Shaping a minibinder for a deoxynucleoside kinase

The target is deoxynucleoside kinase from Gregarina niphandrodes, a member of an enzyme family that phosphorylates DNA precursors.

Target sequence: MAAVDKGFAWTVAVDGTACVGKSTLLSRMKEEGFAVVVGDYAEDCGRYPLFRGKAQDKFLELAYFSYQWGKLQPNHVHDRGPLSALAYALIVDVMAGERTLEEARRVIRETPAGVWAPLSGIRTIILLEDDAEEAVARMRRRANGIDTMSTRYVMVQNEVFATLAERVGACVLHHRKGQDMGAETPGNGS

Starting binder, 87 residues: GEEEEKRRIVRLLRRALEILAKDINEKNPDTTEEEKAYQRRMIEKFIAMAESMNAAQAKRYAARLIWFVAIMTDYGEEVAEVNRELQ

The two are predicted to dock like this:
């Protein structure tokens, strides 16, 4: 996006912890007339026939990072942005034991300002999940799943995205149990 | 000129992408020859994209990818040097 284009262009990216209600918020923005671009990670994977390789293929993460930069359009709301590819690359490393959470947070905090400069023309909204324990309790009651949908995965995502939000000055919205992200109260009755 | 600057940028980007492949392969000794061939094809795709740009665009493109490589490999300092040389 040409972030300084005549002063009337805007671009928003909605990012954050998985399963936090991002799709609900995006749907509400679409209903209010915003042009919304929804990403299709599964379709993007299909474009690269060997994309089905190892789950932690860093070349695929790099390709996704590059793709997200190329998708940005002025006057659109985006379903995740380039921050998401970085975030999940770090989150996956932490979950796999390749880094500690603090090491991942340090990477974000120590990244040179010039790397983030292209994002200064983008307003990023980051959604965090406040009730990871209850989410896990619900999952445990319904299924005997095993793993990466754990409280730890929610917490790691929250911490990485919160650190990114601090680094780039993103707007942070918190999802509480039972809260409708798109309804932030005033809009629920319209 | 612009051609020489772009060749420099492409060379630096290629160096960083080769370090990424090296890091992956060292950490995953079961990487197959087919997967290594995939890595090489991916490198060439990133290089082709940079070559399709003017020098200023290619520089910004390369800087982002090199930085991403620096944070995702055990060769962060070496790749950070590549990025500093790019600047």
């Amino acid at each position: 996006m040409a972030a300084v284009d005549k002063g009337f262009a805007w671009t928003v990216a909605v990012d954050g912890t998985a399963c936090v209600g991002k799709s609900t918020l995006l749907s509400r923005m679409k209903e209010e007339g915003f042009a919304v671009v929804v990403g299709d990670y599964a379709e993007d994977c299909g474009r690269y026939p060997l994309f089905r390789g190892k789950a932690q293929d860093k070349f695929l993460e790099l390709a996704y990072f590059s793709y997200q930069w190329g998708k940005l359009q002025p006057n659109h709301v985006h379903d995740r942005g380039p921050l998401s590819a970085l975030a999940y690359a770090l989150i996956v490393d932490v979950m796999a034991g390749e880094r500690t959470l603090e090491e991942a947070r340090r990477v974000i905090r120590e990244t040179p300002a010039g790397v983030w400069a292209p994002l200064s023309g983008i307003r990023t909204i980051i959604l965090l999940e406040d009730d990871a324990e209850e989410a896990v309790a619900r999952m445990r009651r319904r299924a005997n799943g095993i793993d990466t949908m754990s409280t730890r995965y929610v917490m790691v995502q929250n911490e990485v995205f919160a650190t990114l939000a601090e680094r780039v000055g993103a707007c942070v919205l918190h999802h509480r149990k039972g809260q409708d992200m798109g309804a932030e109260t005033p809009g629920n009755g319209s | 000129g612009e051609e020489e600057e772009k060749r420099r940028i492409v060379r630096l980007l290629r160096r960083a992408l080769e370090i990424l492949a090296k890091d992956i392969n060292e950490k995953n000794p079961d990487t197959t020859e087919e997967e290594k061939a995939y890595q090489r094809r991916m490198i060439e795709k990133f290089i082709a994209m940079a070559e399709s740009m003017n020098a200023a665009q290619a520089k910004r493109y390369a800087a982002r990818l090199i930085w991403f490589v620096a944070i995702m490999t055990d060769y962060g300092e070496e790749v950070a040097e590549v990025n500093r040389e790019l600047q």

The site is mostly helical, spanning target residues A55 to W69, A85 to D93, and parts of the stretch from R99 to L119. All structures and binding effects here are computed, and none is measured. Each step mutates the binder and is compared with the parent sequence, the best design up to that point.

1. Q: Binder A21, in helix 1, rests on target F59, and F46, in helix 2, lies against target L62 and A63. What do A21L and F46I do?

A: The pair is predicted to be very harmful. L21 finds no stable contact and I46 only grazes target L62. Lost packing may be responsible, though the two mutations cannot be separated.

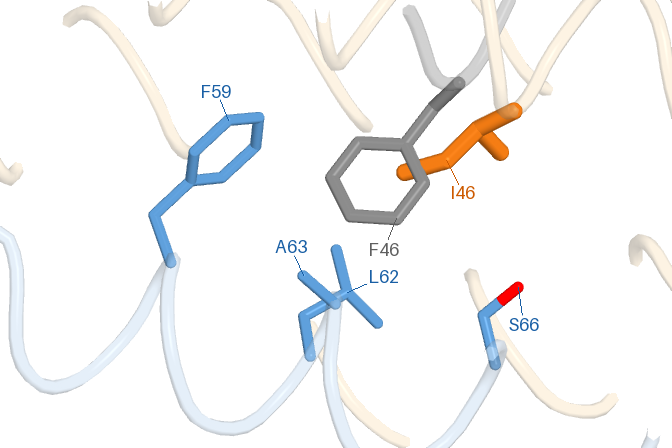
F46I beside target F59, L62, A63 and S66, with the old side chain gray, the new one orange and the target blue. Only one of the repeated predictions is pictured each time, with dashes for its possible hydrogen bonds; the text counts only contacts that most of the models share.

2. Q: Binder D30 is a loop residue with no lasting contact, while I71, in helix 3, meets target L86, V107 and R99. What about D30E, F46Y and I71K?

A: The predicted effect is strongly negative. Y46 keeps its neighbors and hydrogen-bonds to the backbone of target A63, but K71 loses target L86. A charge probably fits poorly beside that leucine.

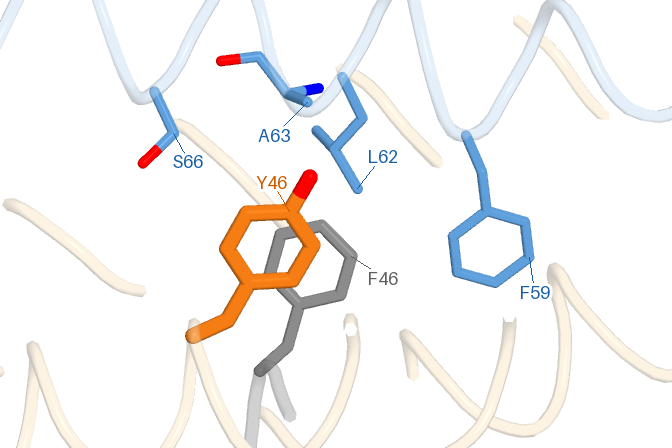
F46Y near target L62, A63 and S66.

3. Q: Binder L17 brushes target F59 and L62, and Y38, in helix 2, skims target L50, D57, F59 and L60. How do L17F, D30N and Y38L fare?

A: They are predicted to weaken binding. F17 reaches target L62, L38 settles on target F51, and N30 stays unengaged. Binder L20 slips off target K58, but the contacts offer no clear explanation.

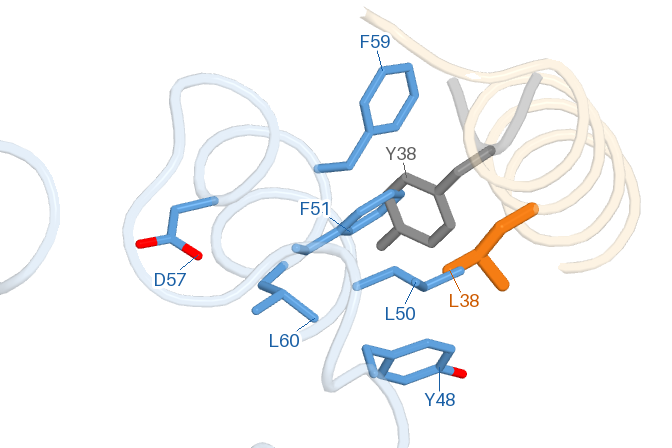
Y38L among target L50, F51, F59 and L60.

4. Q: Binder L20 touches target K58 and F59. In helix 3, R64 leans on target W69, and F68 sits among target E61, L62, F65 and L86. What follows from L20V, R64N and F68H?

A: The set is expected to reduce affinity sharply. V20 trades target K58 for L62, and N64 adds target F65. H68 keeps most of its neighbors, but its polar ring may suit this oily pocket badly.

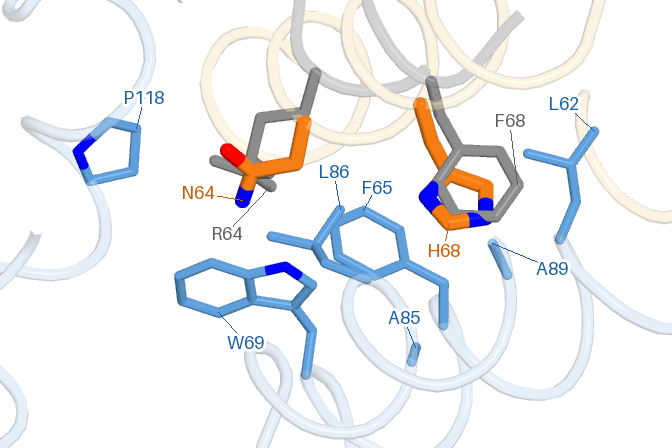
F68H and R64N with target L62, F65, W69 and L86.

5. Q: Binder E34 has no regular partner on the target. What happens when E34D joins L20Y and F68L, at positions just described?

A: These are predicted to be harmless, with no clear gain, so the parent sequence stays. Y20 spans target K58, F59 and L62, and L68 still meets target L62, F65 and L86. The pocket seems to accept a nonpolar side chain without a ring.

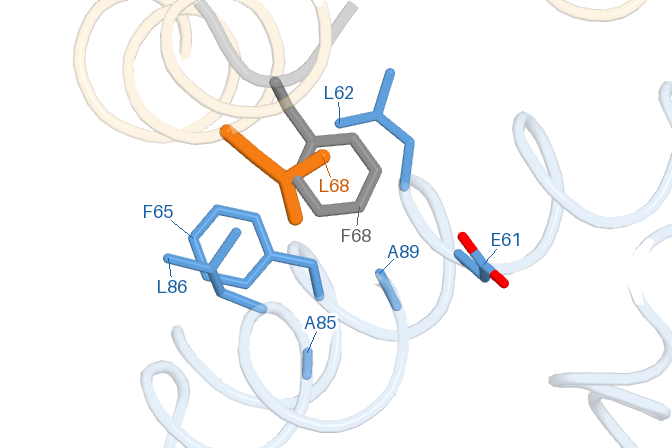
F68L facing target L62, F65 and L86.

6. Q: Binder Y38 makes only glancing contacts, and G76, in helix 4, makes none that last. What comes of Y38F and G76K?

A: The pair is predicted to be helpful and enters the parent sequence. F38 packs against target L60, K76 brushes target V107 and T111, and binder Q39 gains a hydrogen bond to target Q56. Removing the hydroxyl may let the ring settle on nonpolar surface.

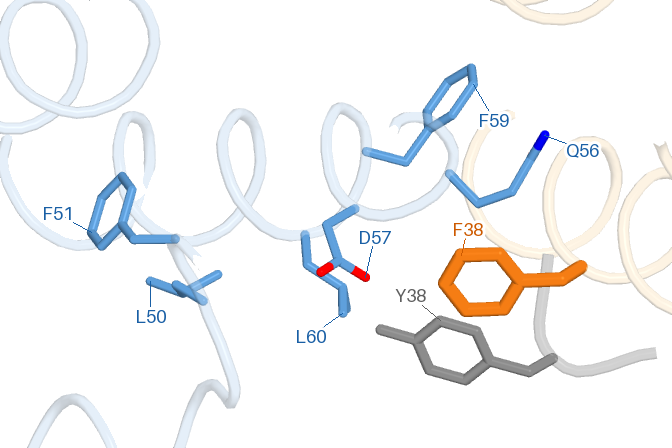
Y38F beside target Q56, F59 and L60.

7. Q: Binder F38 now lies on target L60, F46 still covers target L62 and A63, and R60 is unengaged. How do F38Y, F46L and R60F compare?

A: They are predicted to be damaging. Y38 leaves target L60 for F51, Q56 and F59, while L46 keeps its contacts and F60 reaches target P118. The reversal fits a preference for phenylalanine at 38, without isolating it.

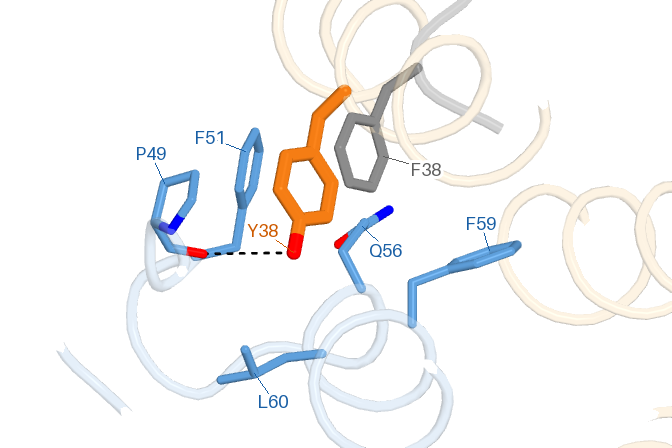
F38Y near target F51, Q56, F59 and L60.

8. Q: Binder L20 now touches just target F59, E35 meets target Q56, and K59 has no steady partner. What do L20F, E35D and K59R bring?

A: The predicted effect is positive, and all three are carried forward. F20 stretches across target K58, F59 and L62, while D35 stays on target Q56 and R59 remains free. The ring's broader coverage is the likeliest reason.

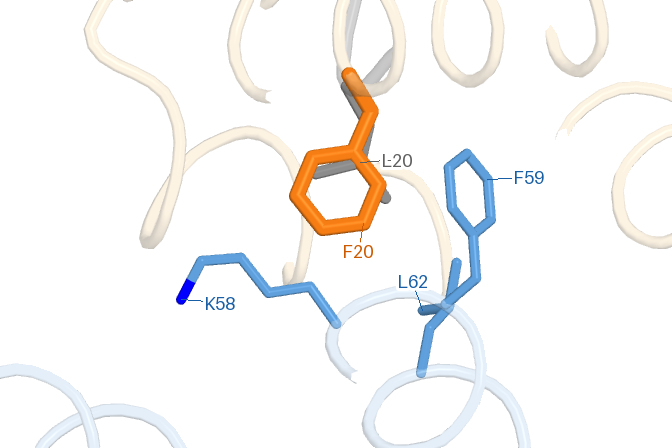
L20F against target K58, F59 and L62.

9. Q: Binder F68 occupies its pocket, now also touching target A89, and M72 meets target A89, L90 and R99. What about F68E and M72L?

A: This combination is predicted to weaken binding severely. L72 preserves the methionine's contacts, whereas E68 loses target E61 and A89. Burying a carboxylate among target L62, F65 and L86 is probably costly.

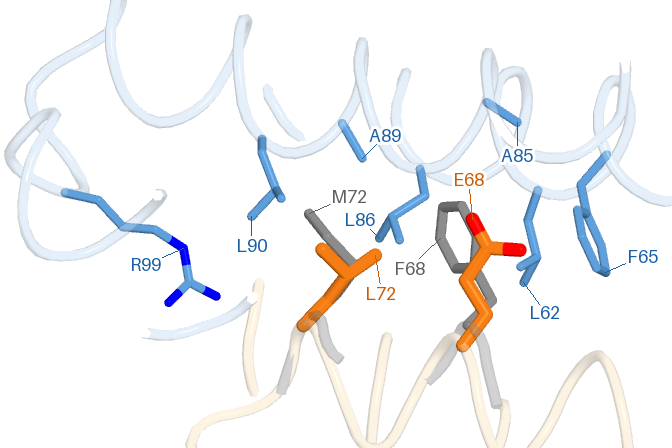
F68E and M72L with target L62, F65, L86, A89 and L90.

10. Q: Binder M42, in helix 2, touches target F59 and L60, and W67, in helix 3, touches target V115 and P118. Where do M42E and W67L lead?

A: They are expected to enhance affinity, and both join the parent sequence. E42 retains target F59, and L67 nestles against target V115, W116 and L119. Binder A70, I71 and M72 also gain contacts, so the smaller leucine may let helix 3 seat better.

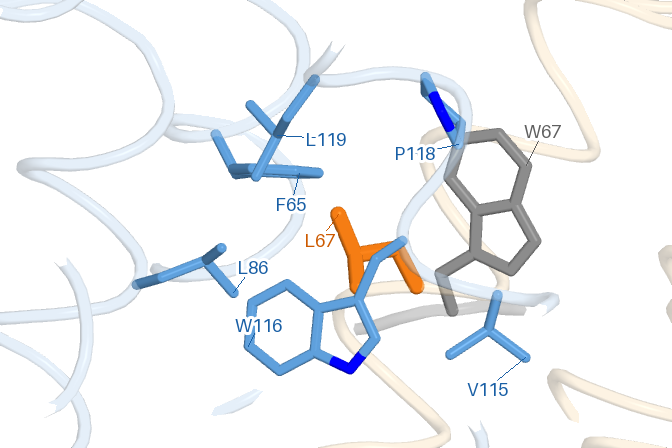
W67L beside target V115, W116, P118 and L119.

11. Q: Binder F46 remains on target L62 and A63, and E77 makes no sustained contact. What is the effect of F46E and E77Q?

A: The pair is predicted to be tolerated, but is not kept. E46 merely grazes target S66, and binder Y61 gains a hydrogen bond to that serine. The ring at 46 appears dispensable here, which cautions against blaming its loss for earlier setbacks.

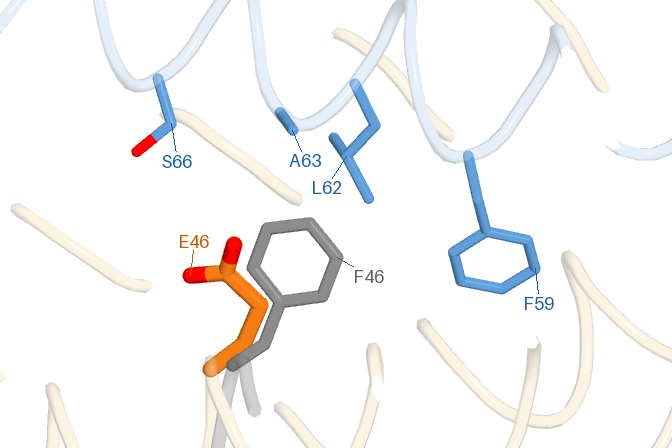
F46E near target L62, A63 and S66.

12. Q: Binder D35 contacts target Q56, and A63 lightly touches target P118. What do D35E and A63K change?

A: Predicted binding hardly moves, and the parent sequence stands. Both positions keep their contacts. Either acid seems to serve at 35, which points further toward L20F as the useful part of step 8.

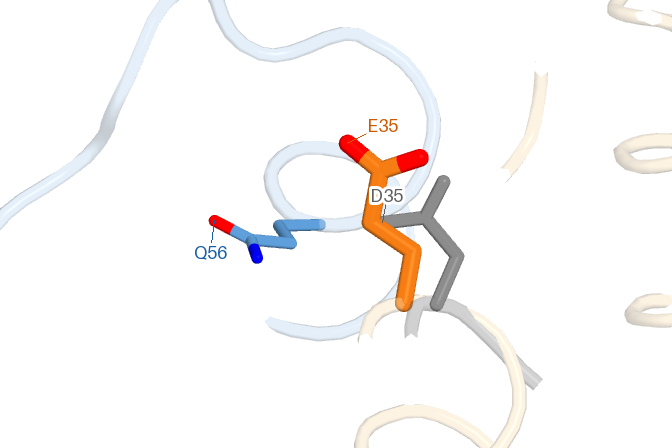
D35E next to target Q56.

13. Q: Binder A21 rests on target F59, N25 skims target Q56, and E77 is free. How do A21M, N25Q and E77D fare?

A: The predicted effect is neutral, so none is adopted. M21 stays on target F59, while Q25 and D77 make no stable contact. Position 21 can apparently hold a larger side chain, so size alone is unlikely to explain step 1.

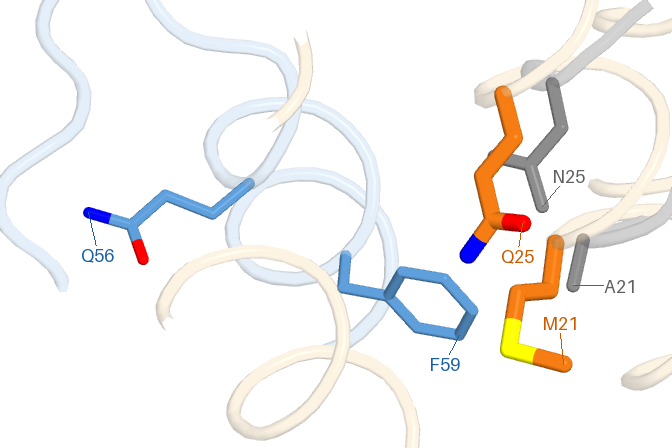
A21M and N25Q beside target Q56 and F59.

14. Q: Binder I24 touches target A55, K58 and F59. M72 touches target K58, A89 and L90, with a backbone hydrogen bond to target R99. What about I24V and M72F?

A: They are predicted to be harmless without improving on the parent sequence. V24 keeps only target A55, and F72 retains the packing but drops the hydrogen bond. A new salt bridge from binder R60 to target D5 may offset these losses.

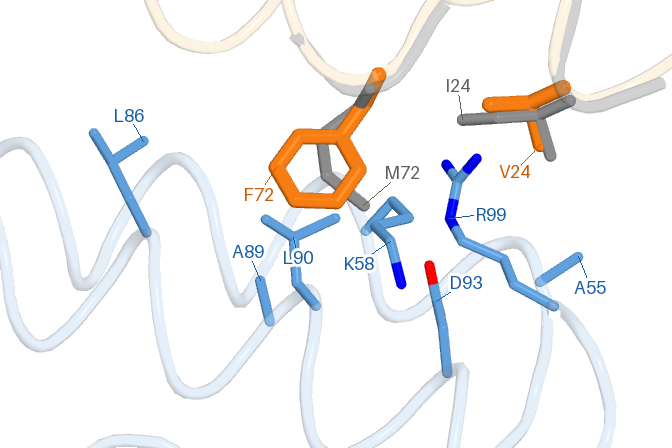
M72F and I24V with target A55, K58, A89, L90 and R99.

15. Q: Binder N28 sits on target A55, E42 on target F59, and F46 on target L62 and A63. What results from N28V, E42A and F46L?

A: Affinity is expected to stay about level, and the parent sequence holds. V28 loosens from target A55, A42 still meets target F59, and L46 keeps target L62. The glutamate at 42 looks optional, suggesting that W67L mattered more in step 10.

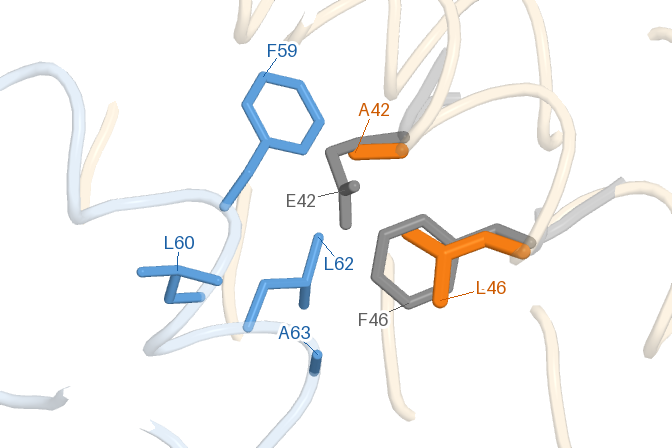
F46L and E42A near target F59, L62 and A63.

16. Q: Binder R64 leans on target W69, and A70 on target V115. What do R64Q and A70L do?

A: Both together are predicted to be tolerated, with no advantage, and are left out. Q64 and L70 keep the same partners, so neither a positive charge at 64 nor a small residue at 70 seems required.

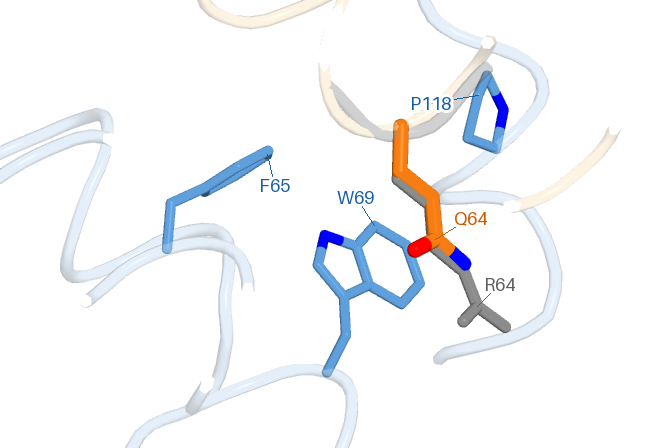
R64Q beside target F65 and W69.

The best design is the one from step 10. It carries L20F, E35D, Y38F, M42E, K59R, W67L and G76K, has a confidently modelled interface, and is predicted to bind far better than the start.

Final sequence: GEEEEKRRIVRLLRRALEIFAKDINEKNPDTTEEDKAFQRREIEKFIAMAESMNAAQARRYAARLILFVAIMTDYKEEVAEVNRELQ

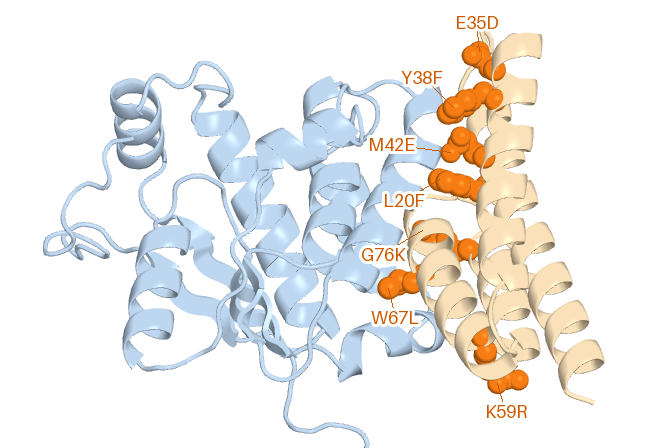
The whole final complex, with the target pale blue, the binder pale orange and side chains that differ from the start as orange spheres.

What does this target want? Because mutations come in groups, each preference is an inference, but the predictions favor nonpolar coverage of two neighboring surfaces. Around target K58 to L62, they favor an aromatic ring at binder position 20 and phenylalanine at 38, with Q39 hydrogen-bonding to target Q56.

On the surface running from target F65 through L86 and L90 to V115 and W116, they favor a hydrophobic helix 3: leucine at 67, phenylalanine or leucine at 68, isoleucine at 71, and methionine or phenylalanine at 72. Binder positions 35, 42, 64 and 70 look permissive, as does 46 in the improved design. The main things to avoid are a polar or charged side chain at 68 and lysine at 71, which appear only in designs with large predicted losses.